# Designing a nanobody against an archaeal BlaI/MecI/CopY family regulator

The target is a BlaI/MecI/CopY family transcriptional regulator from Archaea.

Target sequence: MFKNIGPLEREVLEILWSKKEATAREICTALEERGNRKAYSTIRTIMNRLVKKKVVSQRPDDNNRIYIYAPIYTKRELEKKIVHNLFGELLKRFEQSTISYLAEELSDNEEEIEKIKQKLAEMKNNV

Starting nanobody, numbered sequentially along the chain: EVQLVESGGGVVQPGGSLRLSCVASRISYKLYAMAWYRQTPGNQRDWLATISISGETMYADSVKGRFTVSRDNAKNTVYLQMNSLRPEDTALYYCRDLKYNYWGQGTLVTVSS

Modelled complex:
């Protein structure tokens, strides 16, 4: 379940984590206040992408006139899921190189390196 | 079609507590990330709290420290524990499943002096 979150999508998520719920217009205004003004149609496209990725929920307001958006995951959860999926992809494609690189970057001691490699291999069973 | 069912509302005195529950109408539907809202007449529904599938929580400032959202995945149930209730907490309370936007009909909470 790897989801590539682009830079603008990430900035929108930061706004949503702060506001908890927002309309596309409110997101557009918040981006402008941060110095990153975008056309409303661009924000709507970004919101639709985030909804399709299932990281943002969408509901109509009480009058059925506009959509209100909310994050499905906390920032911590989403970041953890992204890292978990990326690490899983690395282990799937480049297991030995991935484990060796990380273990050798974390230690110069051969006994520690082997212990770290074993712990990283155990994490594969949890990804 | 799945419908959510809220329960546990009622009449309490200021300072009192209530625990609301939310379940799905179909036993086979596993609740996803869930949120609680409340609504007073003439106003839009206000978001109160969200709980993820893994149990991480977010709260509106107005209820933080007084309300606690929790879940029991074995019972497929989400709860809202409301403590230190005030007359301003009087509202119709709704749960919402964030995956498919399923809602309940609401459960009424009245806090009267």
């Amino acid at each position: 379940m790897f989801k590539n979150i682009g830079p603008l999508e990430r900035e929108v998520l930061e706004i949503l984590w702060s506001k908890k719920e927002a309309t596309a217009r409110e997101i557009c205004t918040a981006l402008e206040e941060r110095g990153n003004r975008k056309a409303y149609s661009t924000i709507r496209t970004i919101m639709n992408r985030l909804v399709k990725k299932k990281v943002v929920s969408q509901r109509p307001d009480d009058n059925n006139r506009i959509y209100i958006y909310a994050p499905i995951y906390t920032k911590r959860e989403l970041e953890k899921k992204i890292v978990h999926n990326l690490f899983g992809e690395l282990l799937k494609r480049f297991e030995q190189s991935t484990i060796s690189y990380l273990a050798e970057e974390l230690s110069d001691n051969e006994e520690e390196i082997e212990k770290i490699k074993q712990k990283l291999a155990e994490m594969k069973n949890n990804v | 079609e799945v419908q959510l069912v809220e329960s546990g509302g009622g009449v309490v005195q200021p300072g009192g507590s209530l625990r609301l529950s939310c379940v799905a109408s179909r036993i086979s539907y596993k609740l996803y990330a869930m949120a609680w809202y409340r609504q007073t007449p003439g106003n839009q529904r206000d978001w109160l709290a969200t709980i993820s599938i893994s149990g991480e929580t977010m709260y509106a400032d107005s209820v933080k420290g007084r309300f606690t959202v929790s879940r029991d995945n074995a019972k497929n149930t989400v709860y809202l524990q409301m403590n230190s209730l005030r007359p301003e907490d009087t509202a119709l309370y709704y749960c919402r499943d964030l995956k498919y936007n399923y809602w309940g009909q609401g459960t009424l909470v009245t806090v009267s002096s």

All structures and binding outcomes here are computer predictions, not measurements.

## 1. N101E

The N101E mutant is predicted to bind far less strongly than the template, meaning the best design so far (here, the starting nanobody). N101, in CDR3, hydrogen bonds to the backbone of Q58 on a target strand. With glutamate there, no reliable complex emerges. A backbone bond demands precise geometry, which a longer, charged side chain probably cannot supply.

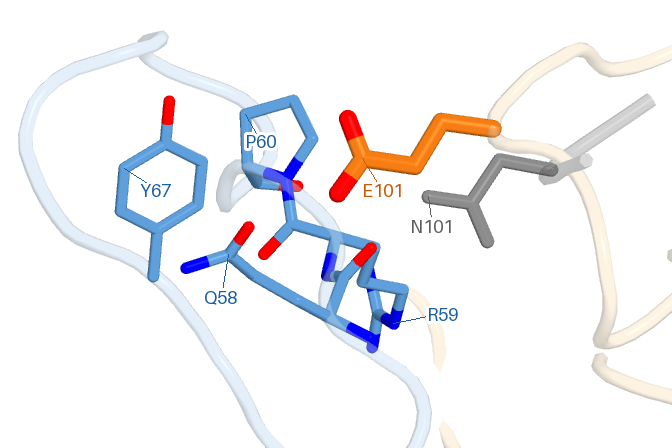
N101E laid onto the template's pose near target Q58, R59, P60 and Y67, with the old side chain gray, the new one orange and target residues blue. Only one of the repeated predictions is pictured each time, with dashes for its possible hydrogen bonds; only those that persist from model to model count as bonds in the text.

## 2. K99Y

K99Y stands out as probably tighter than the template in the predictions. The CDR3 lysine has no lasting contact, whereas tyrosine lies against target K54 and I72 and makes a backbone hydrogen bond to K54. Its broad ring plausibly suits the hydrocarbon parts of both residues.

Other contacts shift too. Binder S54 gains packing and a backbone hydrogen bond with target E77, while binder E56 moves its packing from E77 to target T74. Binder M58 and L98 lose their packing with T74 and I72, respectively. This mutant becomes the template.

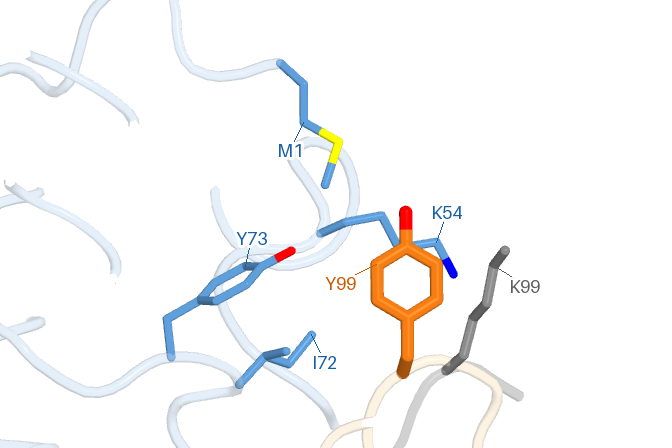
K99Y with target M1, K54, I72 and Y73.

## 3. I53K + S54R

For the I53K + S54R mutant, predicted affinity declines sharply. In the template's CDR2, I53 only grazes target E77, but S54 sits against this helix residue and hydrogen bonds to it through both side chain and backbone. Two positive residues might seem good partners for a glutamate, yet the mutant finds no convincing placement. Long side chains may disrupt the close fit, though the effects of the two replacements cannot be separated.

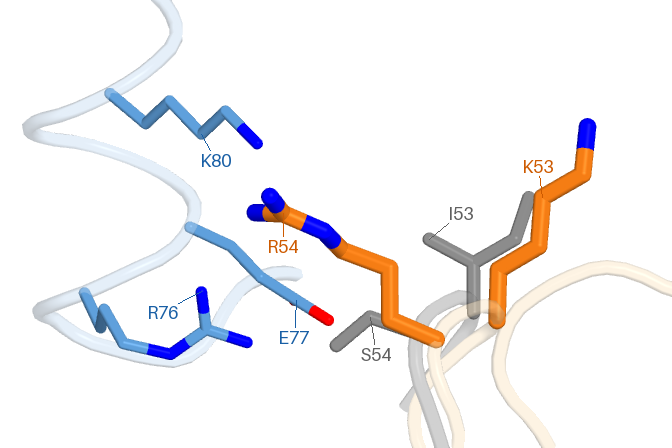
I53K + S54R laid onto the template's pose near target R76, E77 and K80.

## 4. R96K

The computed verdict on R96K is strongly detrimental. R96, in CDR3, hydrogen bonds to target S57 and rests against target R59 despite their like charges. Lysine keeps the charge, but the binding arrangement becomes uncertain. This suggests that arginine's shape matters: its flat guanidinium group reaches farther, offers more hydrogen bond donors and can stack on another arginine.

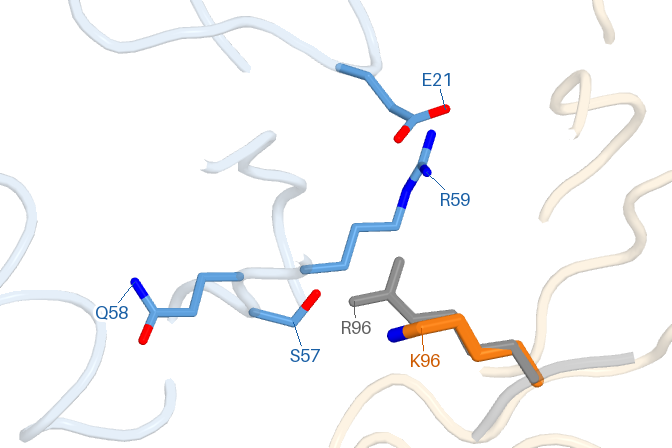
R96K with target E21, S57, Q58 and R59.

## 5. S28I

The S28I mutant seems, in the prediction, to bind about as strongly as the template. Neither serine nor isoleucine at this CDR1 position keeps up a contact with the target, so the added hydrophobic surface apparently has nothing to cover. The template retains S28.

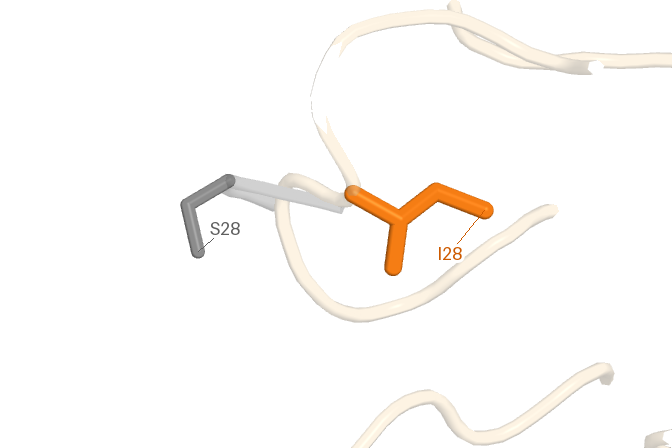
S28I, with the template laid onto the mutant's pose and no target residue close enough to draw.

## 6. Y32K

Y32K comes out as probably indistinguishable from the template in modelled binding. This CDR1 tyrosine hydrogen bonds to target Y73 in the starting design, but has no persistent contact in the present template, and lysine makes none either. The position appears to contribute little at this stage, and Y32 stays.

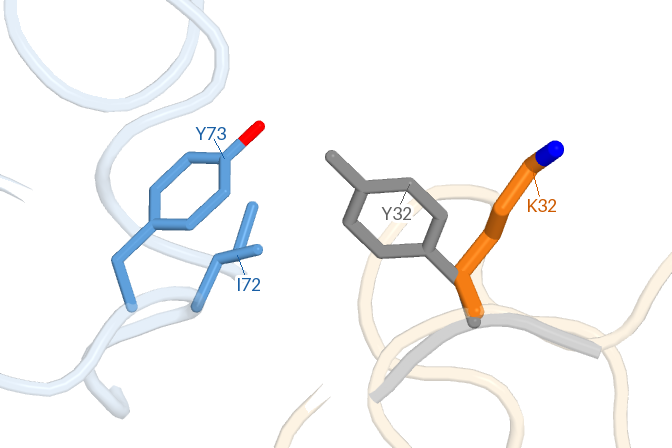
Y32K with target I72 and Y73.

## 7. L98A

For the L98A mutant, expected affinity falls steeply. L98, in CDR3, only brushes target S57, P71 and I72, yet with alanine the nanobody has no dependable position on the target. Such light contacts do not explain so large a loss. Leucine may fill space at the interface or support the loop between R96 and Y99.

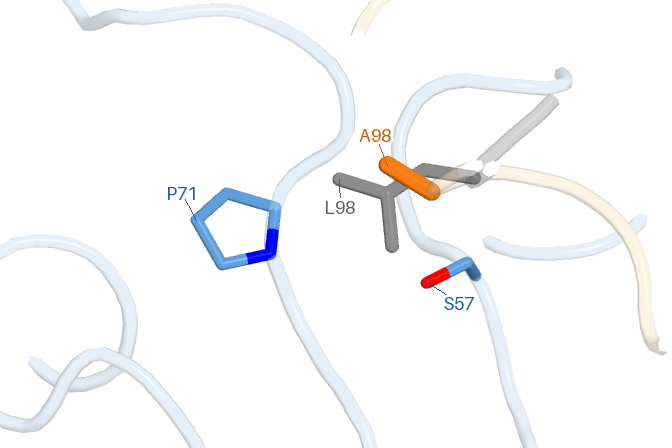
L98A laid onto the template's pose near target S57 and P71.

## 8. Y99I

The prediction for Y99I is clearly unfavorable, and by a large margin. Y99 covers target K54 and I72 and bonds to K54 through its backbone, while the isoleucine mutant yields no trustworthy complex. Hydrophobicity alone therefore seems insufficient. Isoleucine is shorter and branches close to the backbone, so it may both lack the ring's reach and disturb the loop.

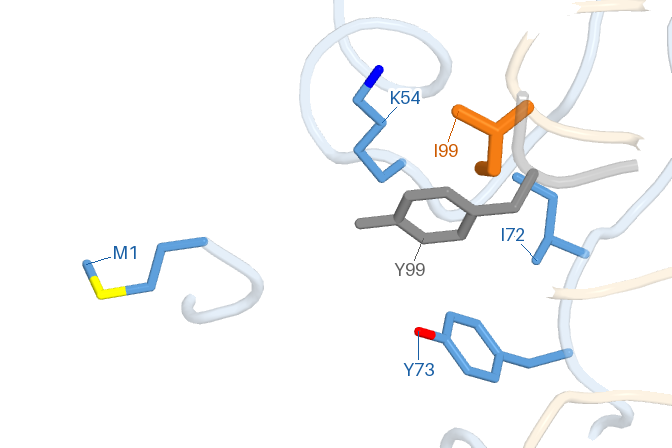
Y99I with target M1, K54, I72 and Y73.

## 9. N101K

It appears from the model that N101K binds much more weakly than the template. Lysine replaces the asparagine that bonds to the backbone of target Q58, and, as with glutamate, no credible binding mode results. Since both charges fare badly, the likely requirement is a short, neutral amide that fits against the strand.

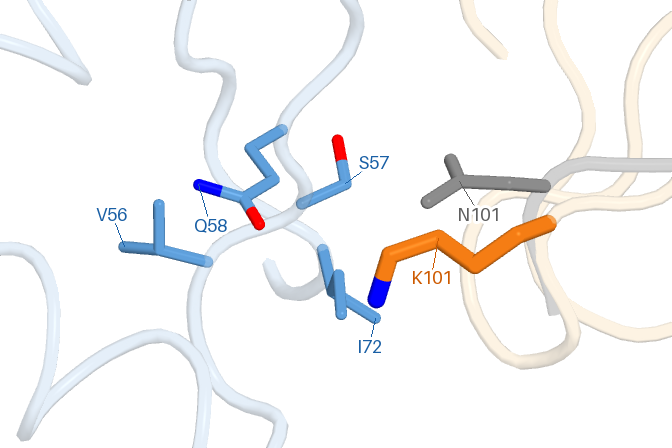
N101K with target V56, S57, Q58 and I72.

## 10. Y29K

Y29K is marked as a probable gain in predicted affinity over the template. Neither residue at this CDR1 position touches the target consistently. The new contact lies elsewhere, with binder I53 settling against target Y73. An indirect adjustment of the neighboring loops is possible, but the contacts do not reveal how it would arise. Y29K joins K99Y in the template.

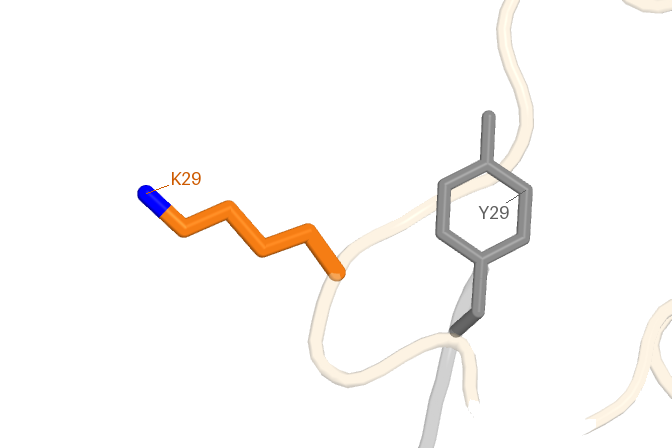
Y29K, with the template laid onto the mutant's pose and no target residue close enough to draw.

## 11. Y99K

For the Y99K mutant, which restores the original lysine, computed affinity declines. Tyrosine's packing and backbone bond with target K54 give way to lysine's packing with target I72 and a hydrogen bond to target Y73. Binder I53 also loses its contact with Y73. The new interactions apparently do not make up for the old ones, which supports keeping the ring beside K54. Y99 stays.

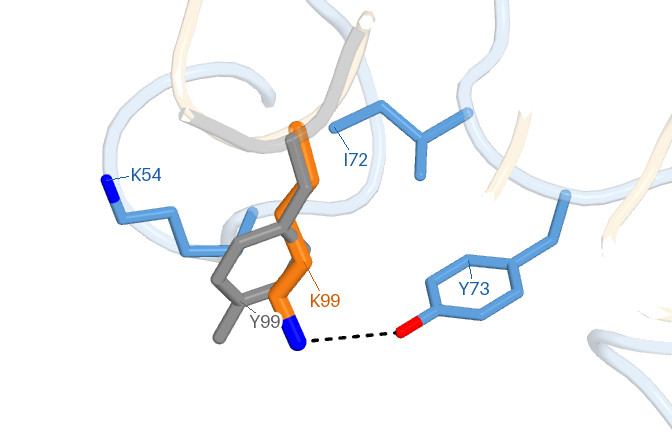
Y99K with target K54, I72 and Y73.

## 12. S28I + M58S

The modelled verdict on S28I + M58S is beneficial. Position 28 in CDR1 remains without a steady partner, and at position 58 in CDR2, serine lies against target K20 just as methionine does. The contacts thus leave the gain unexplained. A smaller, polar residue may sit more comfortably beside the lysine, and S28I alone made no clear difference earlier. However, that was on a different template, and M58S is not tested alone, so the credit belongs to the pair. Both replacements enter the template.

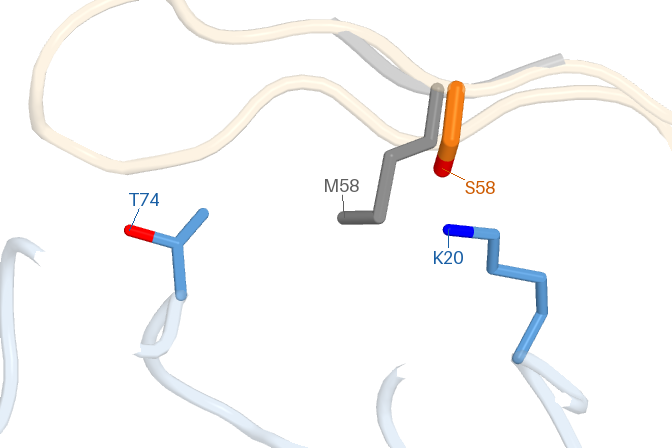
M58S with target K20 and T74.

## 13. A33L

The A33L mutant is expected to bind far less strongly than the template. A33, in CDR1, makes only a glancing contact with target I72. Leucine might be thought to extend that hydrophobic contact, but the mutant does not dock convincingly. The alanine probably occupies a space with little room to spare.

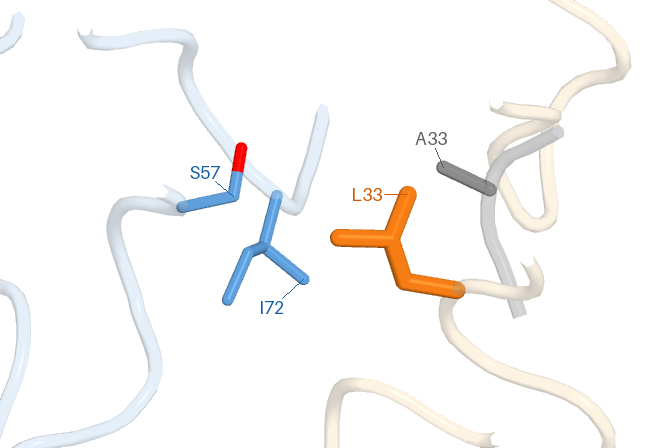
A33L with target S57 and I72.

## 14. S58D

S58D registers as probably no different from the template in predicted affinity. Aspartate preserves serine's packing with target K20 and adds a salt bridge to it. A charge pair at a protein surface often gains little, because both partners must give up favorable interactions with water, and that may be the case here. The template keeps S58.

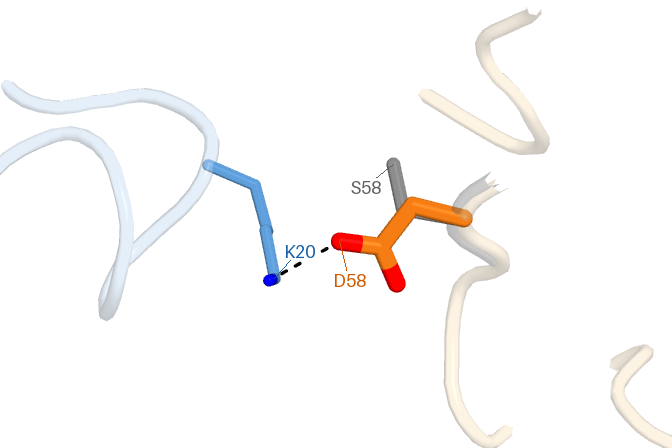
S58D with target K20.

## 15. S52D

For the S52D mutant, modelled affinity drops a long way. The hydroxyl of S52, in CDR2, hydrogen bonds to target E77. With aspartate, the complex can no longer be placed with confidence. The replacement removes a donor and brings a larger, negative group toward a glutamate, so both fit and charge are likely to suffer.

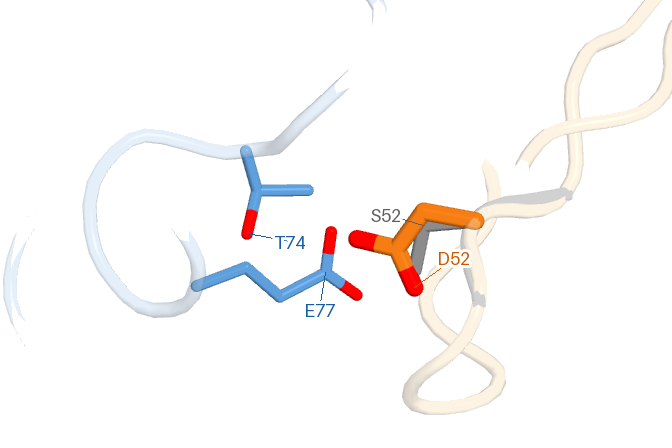
S52D laid onto the template's pose near target T74 and E77.

## 16. A33R

A33R is judged highly detrimental to predicted binding. In place of alanine's faint contact with target I72, arginine leaves the nanobody without a well-defined position. Leucine and arginine differ greatly in polarity but are both much larger than alanine, so crowding is the simplest explanation for both results.

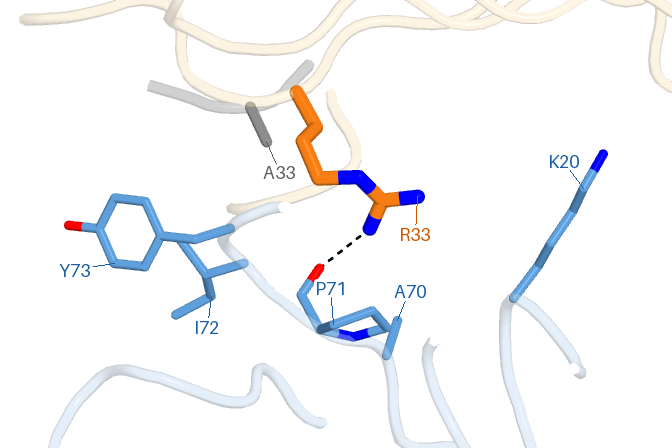
A33R with target K20, A70, P71, I72 and Y73.

## 17. S52N + S58R

It seems from the prediction that S52N + S58R binds much less strongly than the template. These CDR2 serines bond to target E77 and lie against target K20, respectively, and the double mutant gives no reliable arrangement. Asparagine can donate a hydrogen bond but, like aspartate, may be too large for position 52. Arginine could also repel K20. Either replacement, or both, could be responsible.

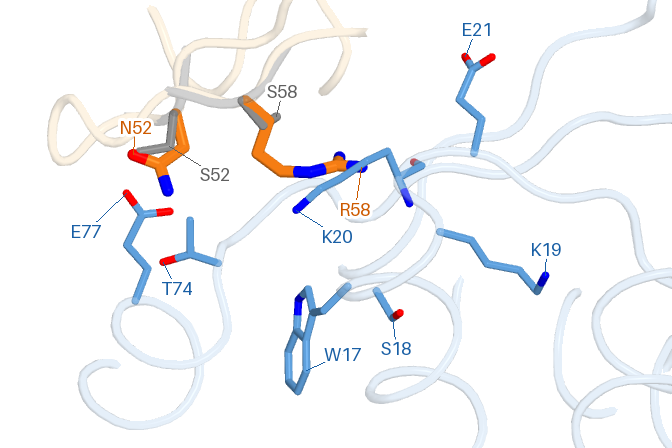
S52N + S58R laid onto the template's pose near target W17, S18, K19, K20, E21, T74 and E77.

## 18. I53P + N101D

I53P + N101D emerges as probably far looser than the template in the model. I53 in CDR2 now nestles against target Y73 and E77, and N101 in CDR3 still bonds to the backbone of target Q58. No convincing complex forms when both are replaced. Proline may distort CDR2, while aspartate keeps asparagine's size but trades its amide for a charge. The result agrees with the other mutants at 101, although it does not isolate either cause.

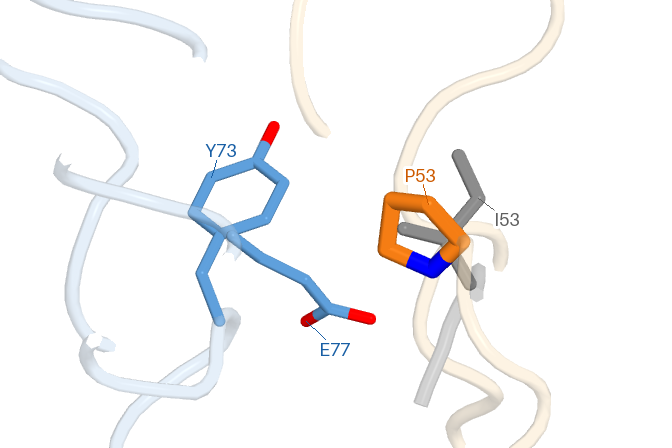
I53P with target Y73 and E77.

## The final design

The best design overall is the template established in mutant 12, carrying S28I + Y29K + M58S + K99Y. It is predicted to bind far better than the starting nanobody, and its modelled interface is of moderate confidence.

Final sequence: EVQLVESGGGVVQPGGSLRLSCVASRIIKKLYAMAWYRQTPGNQRDWLATISISGETSYADSVKGRFTVSRDNAKNTVYLQMNSLRPEDTALYYCRDLYYNYWGQGTLVTVSS

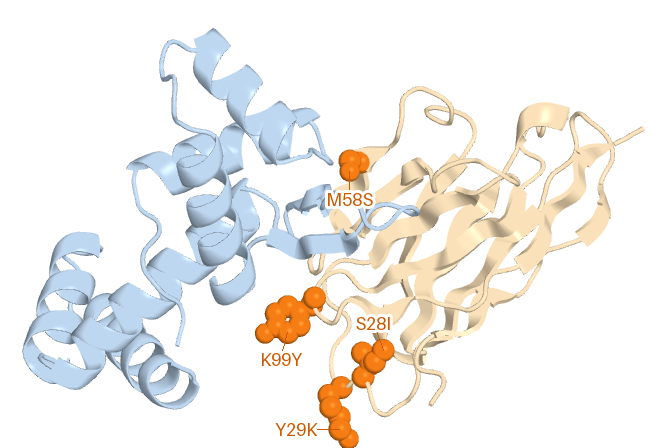
The final complex, with the target pale blue, the binder pale orange and side chains that differ from the start as orange spheres.

## What the target wants from a binder

Along the target's S57–R59 strand, the predictions favor specific shapes in CDR3: arginine at binder position 96 and a short, neutral asparagine at 101. Leucine at 98 is preferred to alanine despite its light contacts. Beside target K54 and I72, tyrosine at 99 does better than lysine and far better than isoleucine.

Around target E77, the predictions favor small hydroxyl groups at binder positions 52 and 54, with isoleucine between them against target Y73. The evidence is most direct for 52, since 53 and 54 are changed only in double mutants. Next to target K20, serine and aspartate serve about equally at binder position 58. K29 and I28 belong to favorable mutants but have no steady contacts to account for this.

Other modelled contacts go untested. Binder E56 hydrogen bonds to target T74 and forms a salt bridge with R76. In the framework, Y37 and W47 meet the target's K20–E21 loop, Y37 and W103 lie against target R59, and Q39, Q44 and R45 engage target D62.

The predictions argue against bulk at binder position 33, a negative charge at 52, either charge at 101 and even the conservative lysine at 96. Here they favor preserving close fit and hydrogen bond geometry over adding charges to complement the target.